The target is a fluoroacetyl-CoA-specific thioesterase-like domain-containing protein from Actinomycetes.

Target sequence: MQHEVTDADTAVTVGSGDVPVLATPRLIAWLEAATVRAAASFTGSGQTTVGTAVRVRHLRATPVGGRVEVSAEASASVAGGRLTFAVQAVDGSGRLVATGEIDRAVVDRQQFLARTADPAAGR

Starting minibinder sequence: DDDRLEEDASYDEEEGILEMVLRQGGRFLRARMSFDEDTLYARMVDQDGNEGEYRISGVPDDPAVKQEFYAYIISRFYNYFQYYVWEYSQ

Predicted structure:
């Protein structure tokens, strides 16, 4: 999935007047979005996934206007609905921007929503 | 409406450890976050014992960047517990 880095992606904290580059938290969010899409083939009706861990290295800064392609591929499938995705980001020149792993858990959507709400209001 | 988000935070400047507890109603998220060199570590646990882990390296040594990381991690776990906000809007 391709992204173009905008001023909004630099967040005020990184671009506080010096060099406007992609903020690491925004890059992590893009990688997580890729894992949501990649996890779709592991879910059935009424299921979804939730992120449970992130182990990523941000190796290279990308300036505003730069392009970043993110990808996620299942690297391990563990019994009990636990999934690990190998994730990667490359820039428009094909250089590695980030690499690592993201874990997701497969959950029943309604059951998960009930746990995060008042138990009496569940279902 | 009546349940405001309550936040307690402490920062150990000598150890570089930020601890935060977010509470809303009968729910909580406890987070412990630290930096070692260029790596952010975060561990989070909720009232049900669900745990999250973040280990992110290559982070610039910039207080503003660190603050953005803390806010991002907390919002991720807060969204996880609230879950009325879909993890991604697609």
């Amino acid at each position: 999935m391709q992204h173009e880095v905008t001023d909004a992606d630099t967040a005020v904290t990184v671009g506080s007047g010096d060099v406007p580059v992609l903020a690491t938290p925004r890059l992590i969010a893009w990688l997580e979005a890729a894992t949501v899409r990649a996890a779709a083939s592991f879910t059935g009706s009424g299921q979804t996934t939730v992120g449970t861990a992130v182990r990523v290295r941000h190796l290279r800064a990308t300036p505003v206007g730069g392009r970043v392609e993110v990808s996620a591929e299942a690297s391990a499938s563990v019994a009990g609905g636990r999934l690990t995705f190998a994730v990667q980001a490359v820039d428009g020149s094909g250089r590695l921007v980030a690499t690592g792993e993201i874990d997701r858990a497969v959950v029943d959507r309604q059951q998960f929503l009930a746990r995060t709400a008042d138990p009496a209001a569940g279902r | 409406d009546d349940d405001r988000l309550e936040e307690d935070a402490s920062y150990d400047e000598e150890e570089g450890i930020l601890e935060m507890v977010l509470r809303q109603g009968g729910r909580f998220l406890r987070a412990r976050m630290s930096f070692d060199e260029d790596t952010l570590y975060a561990r989070m646990v909720d009232q049900d014992g669900n745990e999250g882990e973040y280990r992110i390296s290559g982070v610039p040594d910039d207080p503003a960047v660190k603050q953005e990381f803390y806010a991002y991690i907390i919002s991720r776990f807060y969204n996880y517990f609230q879950y009325y906000v879909w993890e991604y809007s697609q």

Every structure and every effect on binding here is a computational call, drawn from a predicted interface rather than a measurement.

## Trial 1

Note on p.Phe69Tyr with p.Arg76Met, both in the binder's helix: predicted binding goes down. One edit adds a hydroxyl to an aromatic ring, and the other removes a positive charge. Neither this variant nor the starting design can be placed reliably on the target, so contacts offer no explanation. The starting design remains the current lead.

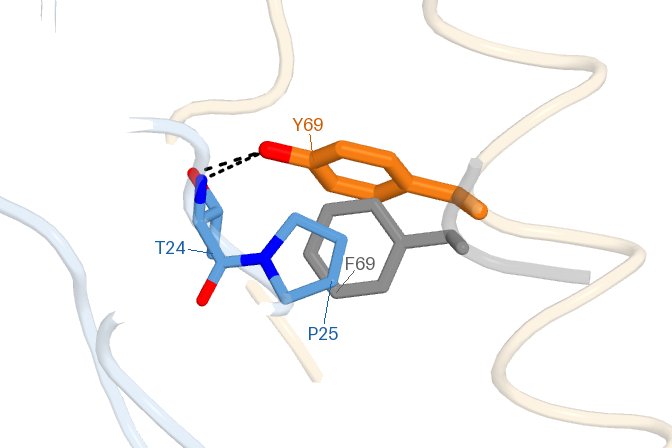
The binder edit p.Phe69Tyr, with the old side chain in gray, the new one in orange, and target Thr24 and Pro25 in blue. Here and below, any dashes link polar atoms that lie close in one sampled model; some don't hold up in repeat predictions, and the text doesn't count them.

## Trial 2

Summary line: p.Ala64Gln and binding to the target. Predicted direction: essentially none. In the variant's model, the longer, polar side chain at this helix position only grazes target Gly15, probably too little to anchor the binder. The edit is not kept.

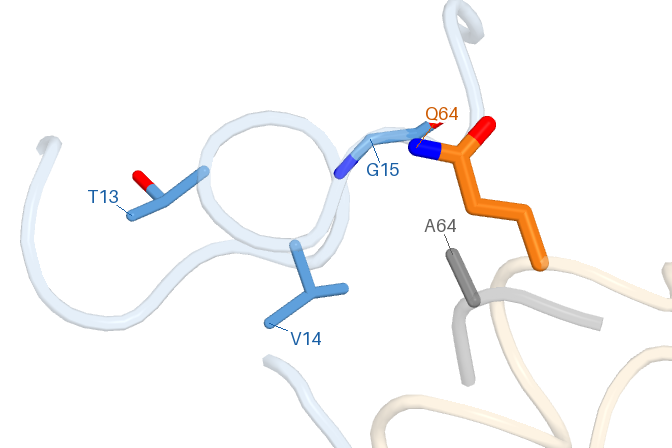
The edit p.Ala64Gln, with target Thr13, Val14 and Gly15.

## Trial 3

For the binder in complex with the target, p.Val65Glu is predicted to be a strongly affinity-enhancing change. With valine at this helix position, the binder has no well-defined placement. Binder Glu65 rests against target Ala11 and Ala23 and hydrogen-bonds to both the backbone and the side chain of target Thr24. A carboxylate accepts hydrogen bonds that valine cannot, which plausibly fixes the helix in place. This variant becomes the current lead.

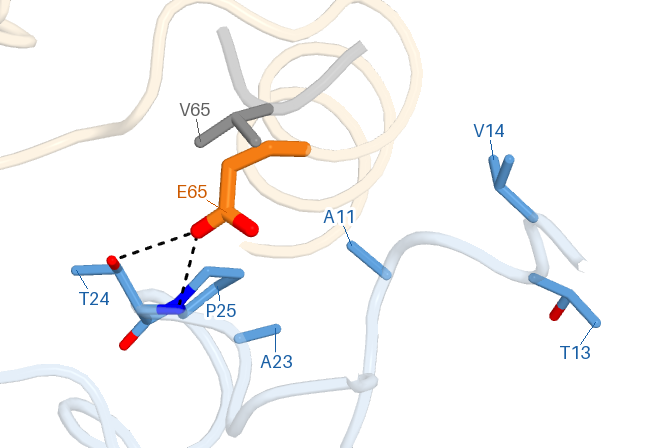
The edit p.Val65Glu, with target residues including Ala11, Ala23 and Thr24.

## Trial 4

Relative to the current lead, p.Glu65Val with p.Arg76Glu is expected to reduce binding. Binder Val65 gives up the hydrogen bonds to target Thr24 and only brushes target Ala11. Further along the helix, the salt bridge from binder Arg76 to target Glu32 gives way to neighbouring negative charges. The binder shifts, separating its Tyr72 from target Ala29 and its Tyr80 from target Thr52. Either edit could account for the decline, and both are dropped.

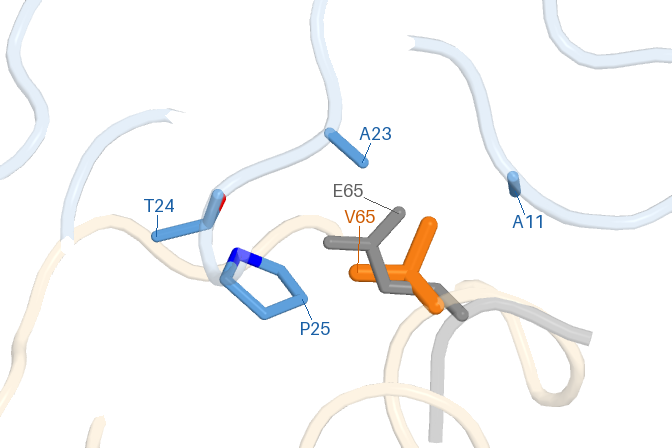
The edit p.Glu65Val, with target Ala11, Ala23, Thr24 and Pro25.

## Trial 5

Note on p.Ser57Glu: predicted binding stays about where it is. Position 57 lies in the binder's fifth strand, and its backbone pairs with those of target Val56 and His58 before and after the edit. Glutamate adds packing and a salt bridge with target Arg57, but the cost of stripping water from the charges may offset their attraction. The current lead keeps serine.

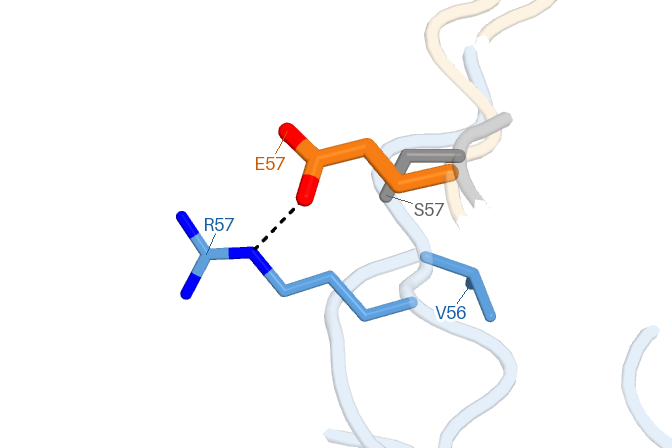
The edit p.Ser57Glu, with target Val56 and Arg57.

## Trial 6

Summary line: the helix edits p.Tyr72Ile and p.Gln82Lys, and binding to the target. Predicted direction: sharply downward. Binder Tyr72 lies against target Pro25, Ile28 and Ala29 and hydrogen-bonds to target Glu32, while binder Gln82 scarcely reaches target Phe112. The variant has no dependable placement. Isoleucine lacks tyrosine's reach and hydroxyl, making it the likelier cause, though the edits are not separated. Neither is kept.

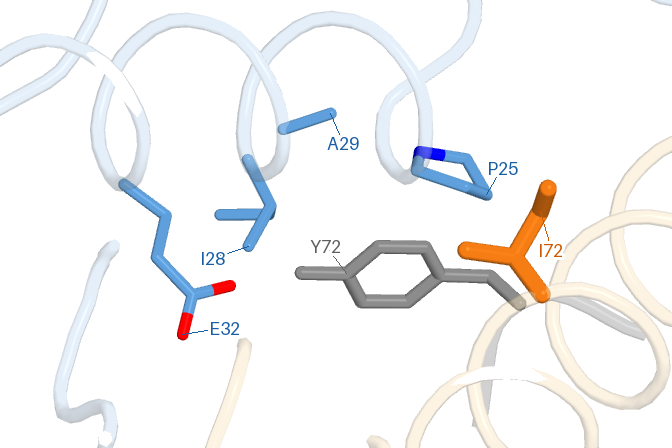
The edit p.Tyr72Ile, with target Pro25, Ile28, Ala29 and Glu32.

## Trial 7

For the binder in complex with the target, p.Tyr54Gln with p.Trp86Met is computed to be a strongly affinity-reducing change. Binder Tyr54, in the fifth strand, sits against target Val54, whereas binder Trp86 in the helix makes no consistent contact. After the edits, the binder's position is uncertain. Polar glutamine is probably a poorer partner for valine than an aromatic ring, although an effect from position 86 cannot be excluded. The current lead stands.

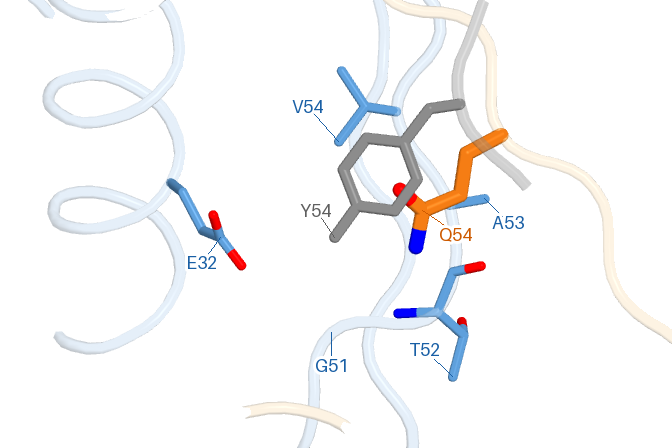
The edit p.Tyr54Gln, with the variant laid onto the earlier design's pose and target residues including Thr52, Ala53 and Val54.

## Trial 8

What p.Glu53Met does to predicted binding, relative to the current lead, is reduce it greatly. Binder Glu53, also in the fifth strand, pairs through its backbone with target Thr52 and Val54, and the variant finds no reliable fit. Methionine offers the same backbone groups, so those contacts do not explain the loss. A charged side chain may suit this site better than a hydrophobic one. The edit is discarded.

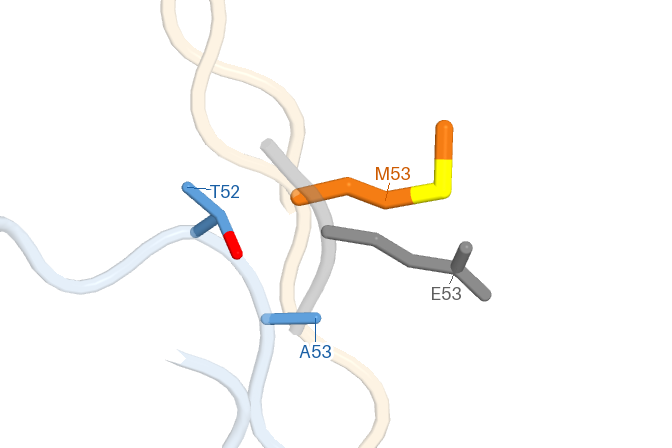
The edit p.Glu53Met, with target Thr52 and Ala53.

## Trial 9

Note on p.Asp48Glu with p.Tyr72Glu: predicted binding falls steeply. The binder no longer docks in a definite way. Its Asp48 is a loop residue without lasting target contact, and that edit is conservative. The other removes the ring that covers target Pro25, Ile28 and Ala29 and would bring a negative charge toward target Glu32, so it is the more plausible cause. Both are set aside.

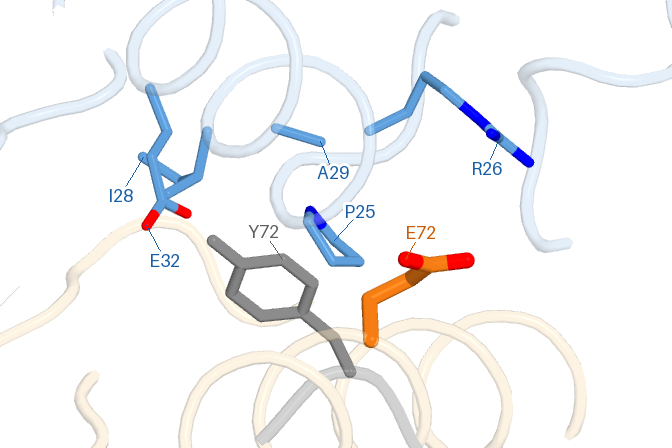
The edit p.Tyr72Glu, with the variant laid onto the earlier design's pose and target Pro25, Arg26, Ile28, Ala29 and Glu32.

## Trial 10

Summary line: p.Tyr72Trp and binding to the target. Predicted direction: downward. Of tyrosine's partners, binder Trp72 retains only target Pro25, and the hydrogen bond to target Glu32 is gone. The binder moves, breaking the hydrogen bond from its Glu65 to target Thr24 and lifting its Tyr80 and Tyr83 off target Thr52 and Val50, respectively. An aromatic ring alone seems insufficient here, and tyrosine's shape or hydroxyl probably matters. Tyrosine stays.

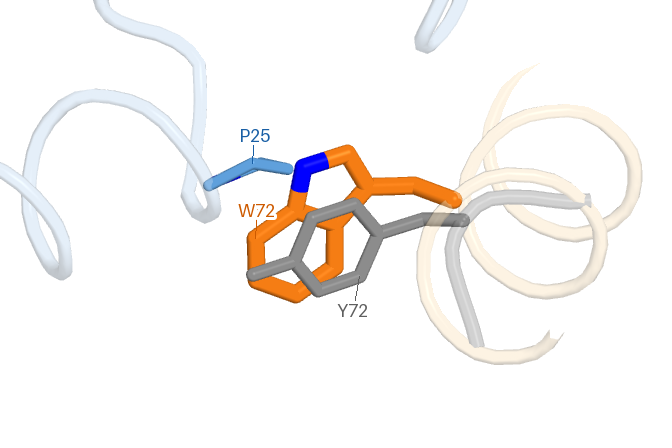
The edit p.Tyr72Trp, with target Pro25 and the old binder laid onto the new pose.

## Trial 11

For the binder in complex with the target, p.Gln24Ala with p.Trp86Tyr is predicted to be an affinity-enhancing change. Binder position 24 is in the second strand, and position 86 is in the helix. Neither touches the target consistently before or after, so contacts leave the gain unexplained. The smaller side chains might help the binder's own fold, but neither can be credited alone. Both enter the current lead.

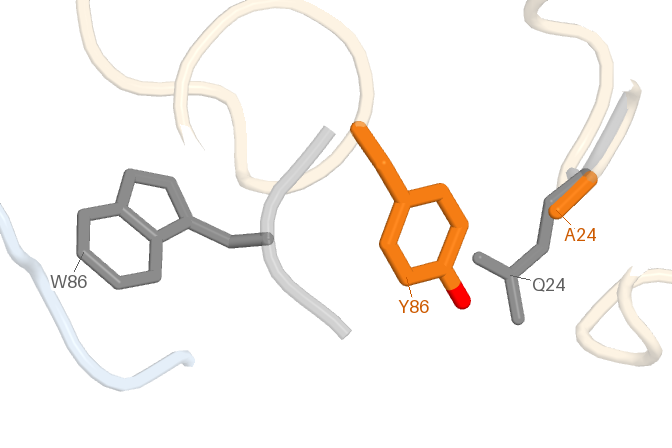
The edits p.Trp86Tyr and p.Gln24Ala, with the old binder laid onto the new pose and no target residue close enough to draw.

## Trial 12

Relative to the current lead, p.Asn50Ser with p.Ala64Leu is expected to reduce binding greatly. Binder position 50, in the fifth strand, has no persistent target contact with either side chain. Binder Ala64 grazes target Ala11, and leucine adds only a light touch on target Thr13. These small differences do not account for so large a decline. Neither edit goes forward.

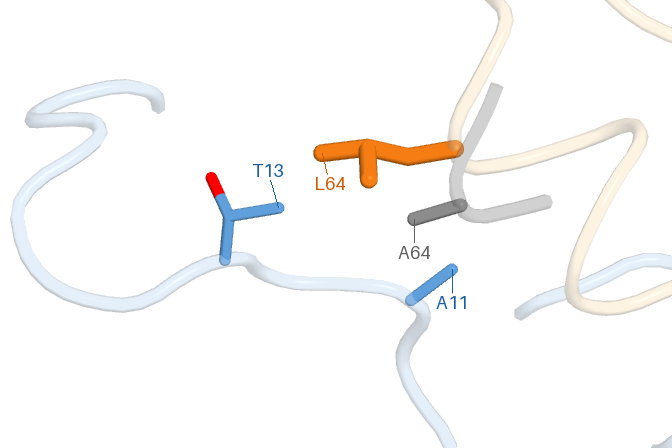
The edit p.Ala64Leu, with target Ala11 and Thr13.

## Trial 13

Note on p.Glu53Lys with p.Ser57Glu: predicted binding goes up. Both strand positions keep their backbone pairing, binder Lys53 with target Thr52 and Val54, and binder Glu57 with target Val56 and His58. The glutamate also leans on the oppositely charged target Arg57, and binder Asp62, in a loop, gains a hydrogen bond to target Thr13.

The neutral result for p.Ser57Glu in trial 5 suggests a role for lysine or for the combination, but that trial uses an earlier lead. Lysine also fits the idea that position 53 accepts either charge more readily than methionine. Both edits join the current lead.

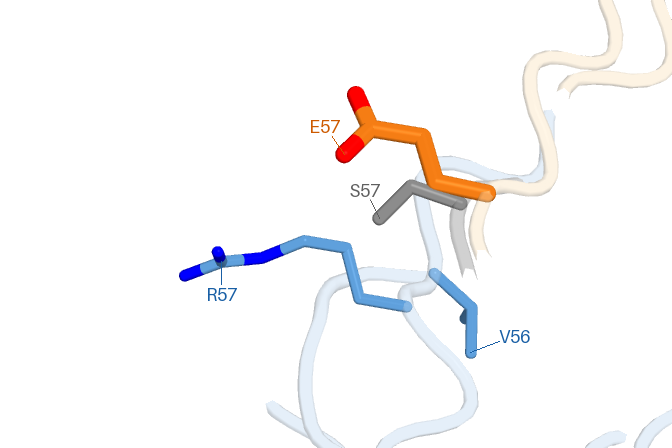
The edit p.Ser57Glu, with target Val56 and Arg57.

## Trial 14

Summary line: p.Tyr72Trp, now in the updated lead, and binding to the target. Predicted direction: steeply downward. Binder Trp72 still meets target Pro25 and Ile28 but loses target Ala29 and the hydrogen bond to target Glu32. Binder Tyr83 again parts from target Val50, suggesting that the larger ring disturbs how the rest of the helix sits. The edit is dropped.

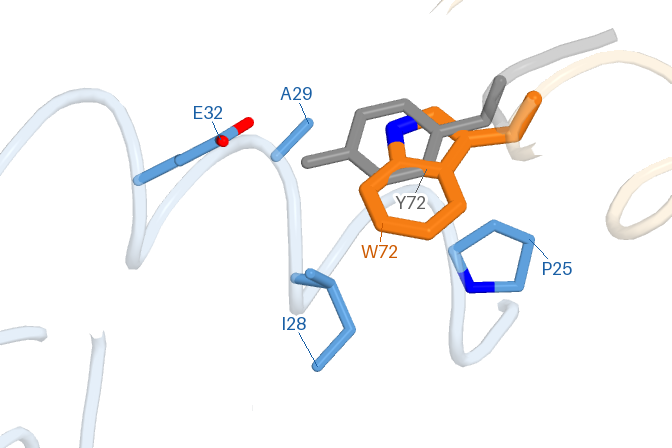
The edit p.Tyr72Trp, with target Pro25, Ile28, Ala29 and Glu32.

## Trial 15

For the binder in complex with the target, p.Arg55Leu with p.Arg76Glu is modelled as a strongly affinity-reducing change. Binder position 55, in the fifth strand, keeps its backbone hydrogen bonds to target Val54 and Val56. Binder Arg76 only skims target Glu32 in the current lead, but glutamate again puts like charges together. Repulsion is a plausible contributor, though p.Arg76Glu is not tested alone here or in trial 4. Both arginines stay.

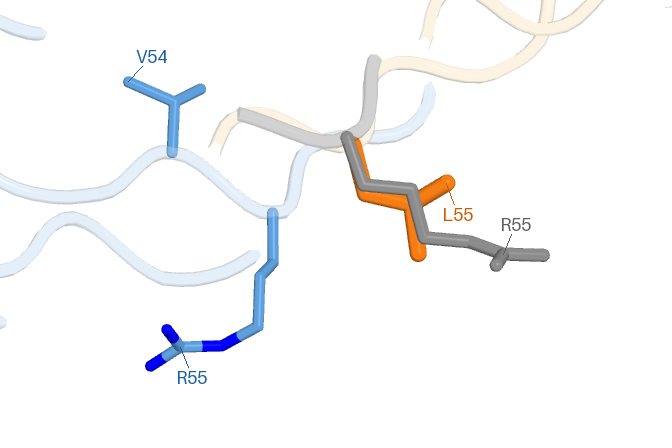
The edit p.Arg55Leu, with target Val54 and target Arg55.

## Trial 16

What p.Arg55Tyr does to predicted binding, relative to the current lead, is reduce it. Backbone pairing with target Val54 and Val56 survives, while binder Asp62 loses its hydrogen bond to target Thr13. Together with the leucine variant, this hints that arginine's charge or flexibility helps, although the local contacts do not show how. The current lead is unchanged.

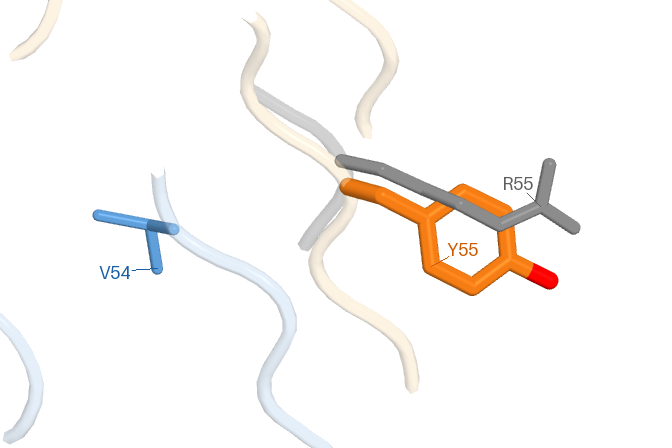
The edit p.Arg55Tyr, with target Val54.

## The final design

The best design overall comes from trial 13 and carries p.Gln24Ala, p.Glu53Lys, p.Ser57Glu, p.Val65Glu and p.Trp86Tyr. It is predicted to bind far better than the starting design, with a confidently modelled interface.

Final sequence: DDDRLEEDASYDEEEGILEMVLRAGGRFLRARMSFDEDTLYARMVDQDGNEGKYRIEGVPDDPAEKQEFYAYIISRFYNYFQYYVYEYSQ

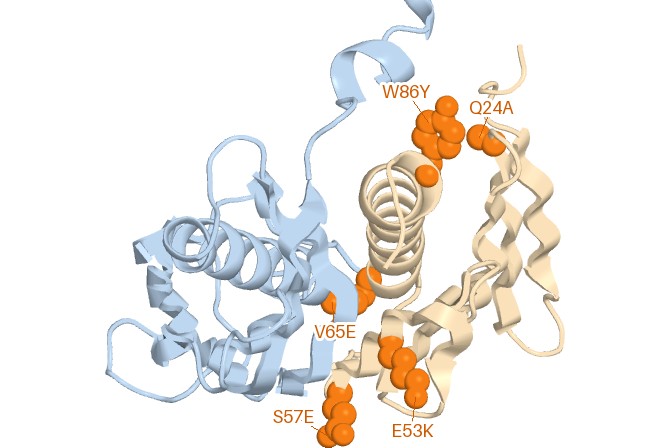
The whole final complex, with the target in pale blue, the binder in pale orange, and side chains that differ from the start as orange spheres.

## What this target wants from a binder

The predictions favor a helix that combines polar anchors with aromatic packing. The clearest gain comes from glutamate at binder position 65, hydrogen-bonded to target Thr24. Position 72 favors tyrosine, which covers target Pro25, Ile28 and Ala29 while reaching target Glu32. Binder Ala64, Glu68 and Phe69 pack around target Ala11, Thr24 and Pro25. Binder Tyr80, Tyr83 and Tyr84, untested by edits, cover target Thr48, Val50, Thr52, Ala105 and Val107.

They also favor a strand, binder residues 53 to 57, paired with the target backbone from Thr52 to His58. Binder Tyr54 and Ile56 supply hydrophobic surface for target Val54, alternating with charged Lys53, Arg55 and Glu57. In the following loop, binder Asp62 hydrogen-bonds to target Thr13.

The predictions disfavor methionine at binder position 53, tyrosine at 55, valine at 65 and tryptophan at 72. With less certainty, because the edits come in pairs, they also argue against glutamine at 54, leucine at 55 or 64, isoleucine at 72, and a negative charge at 72 or 76, near target Glu32.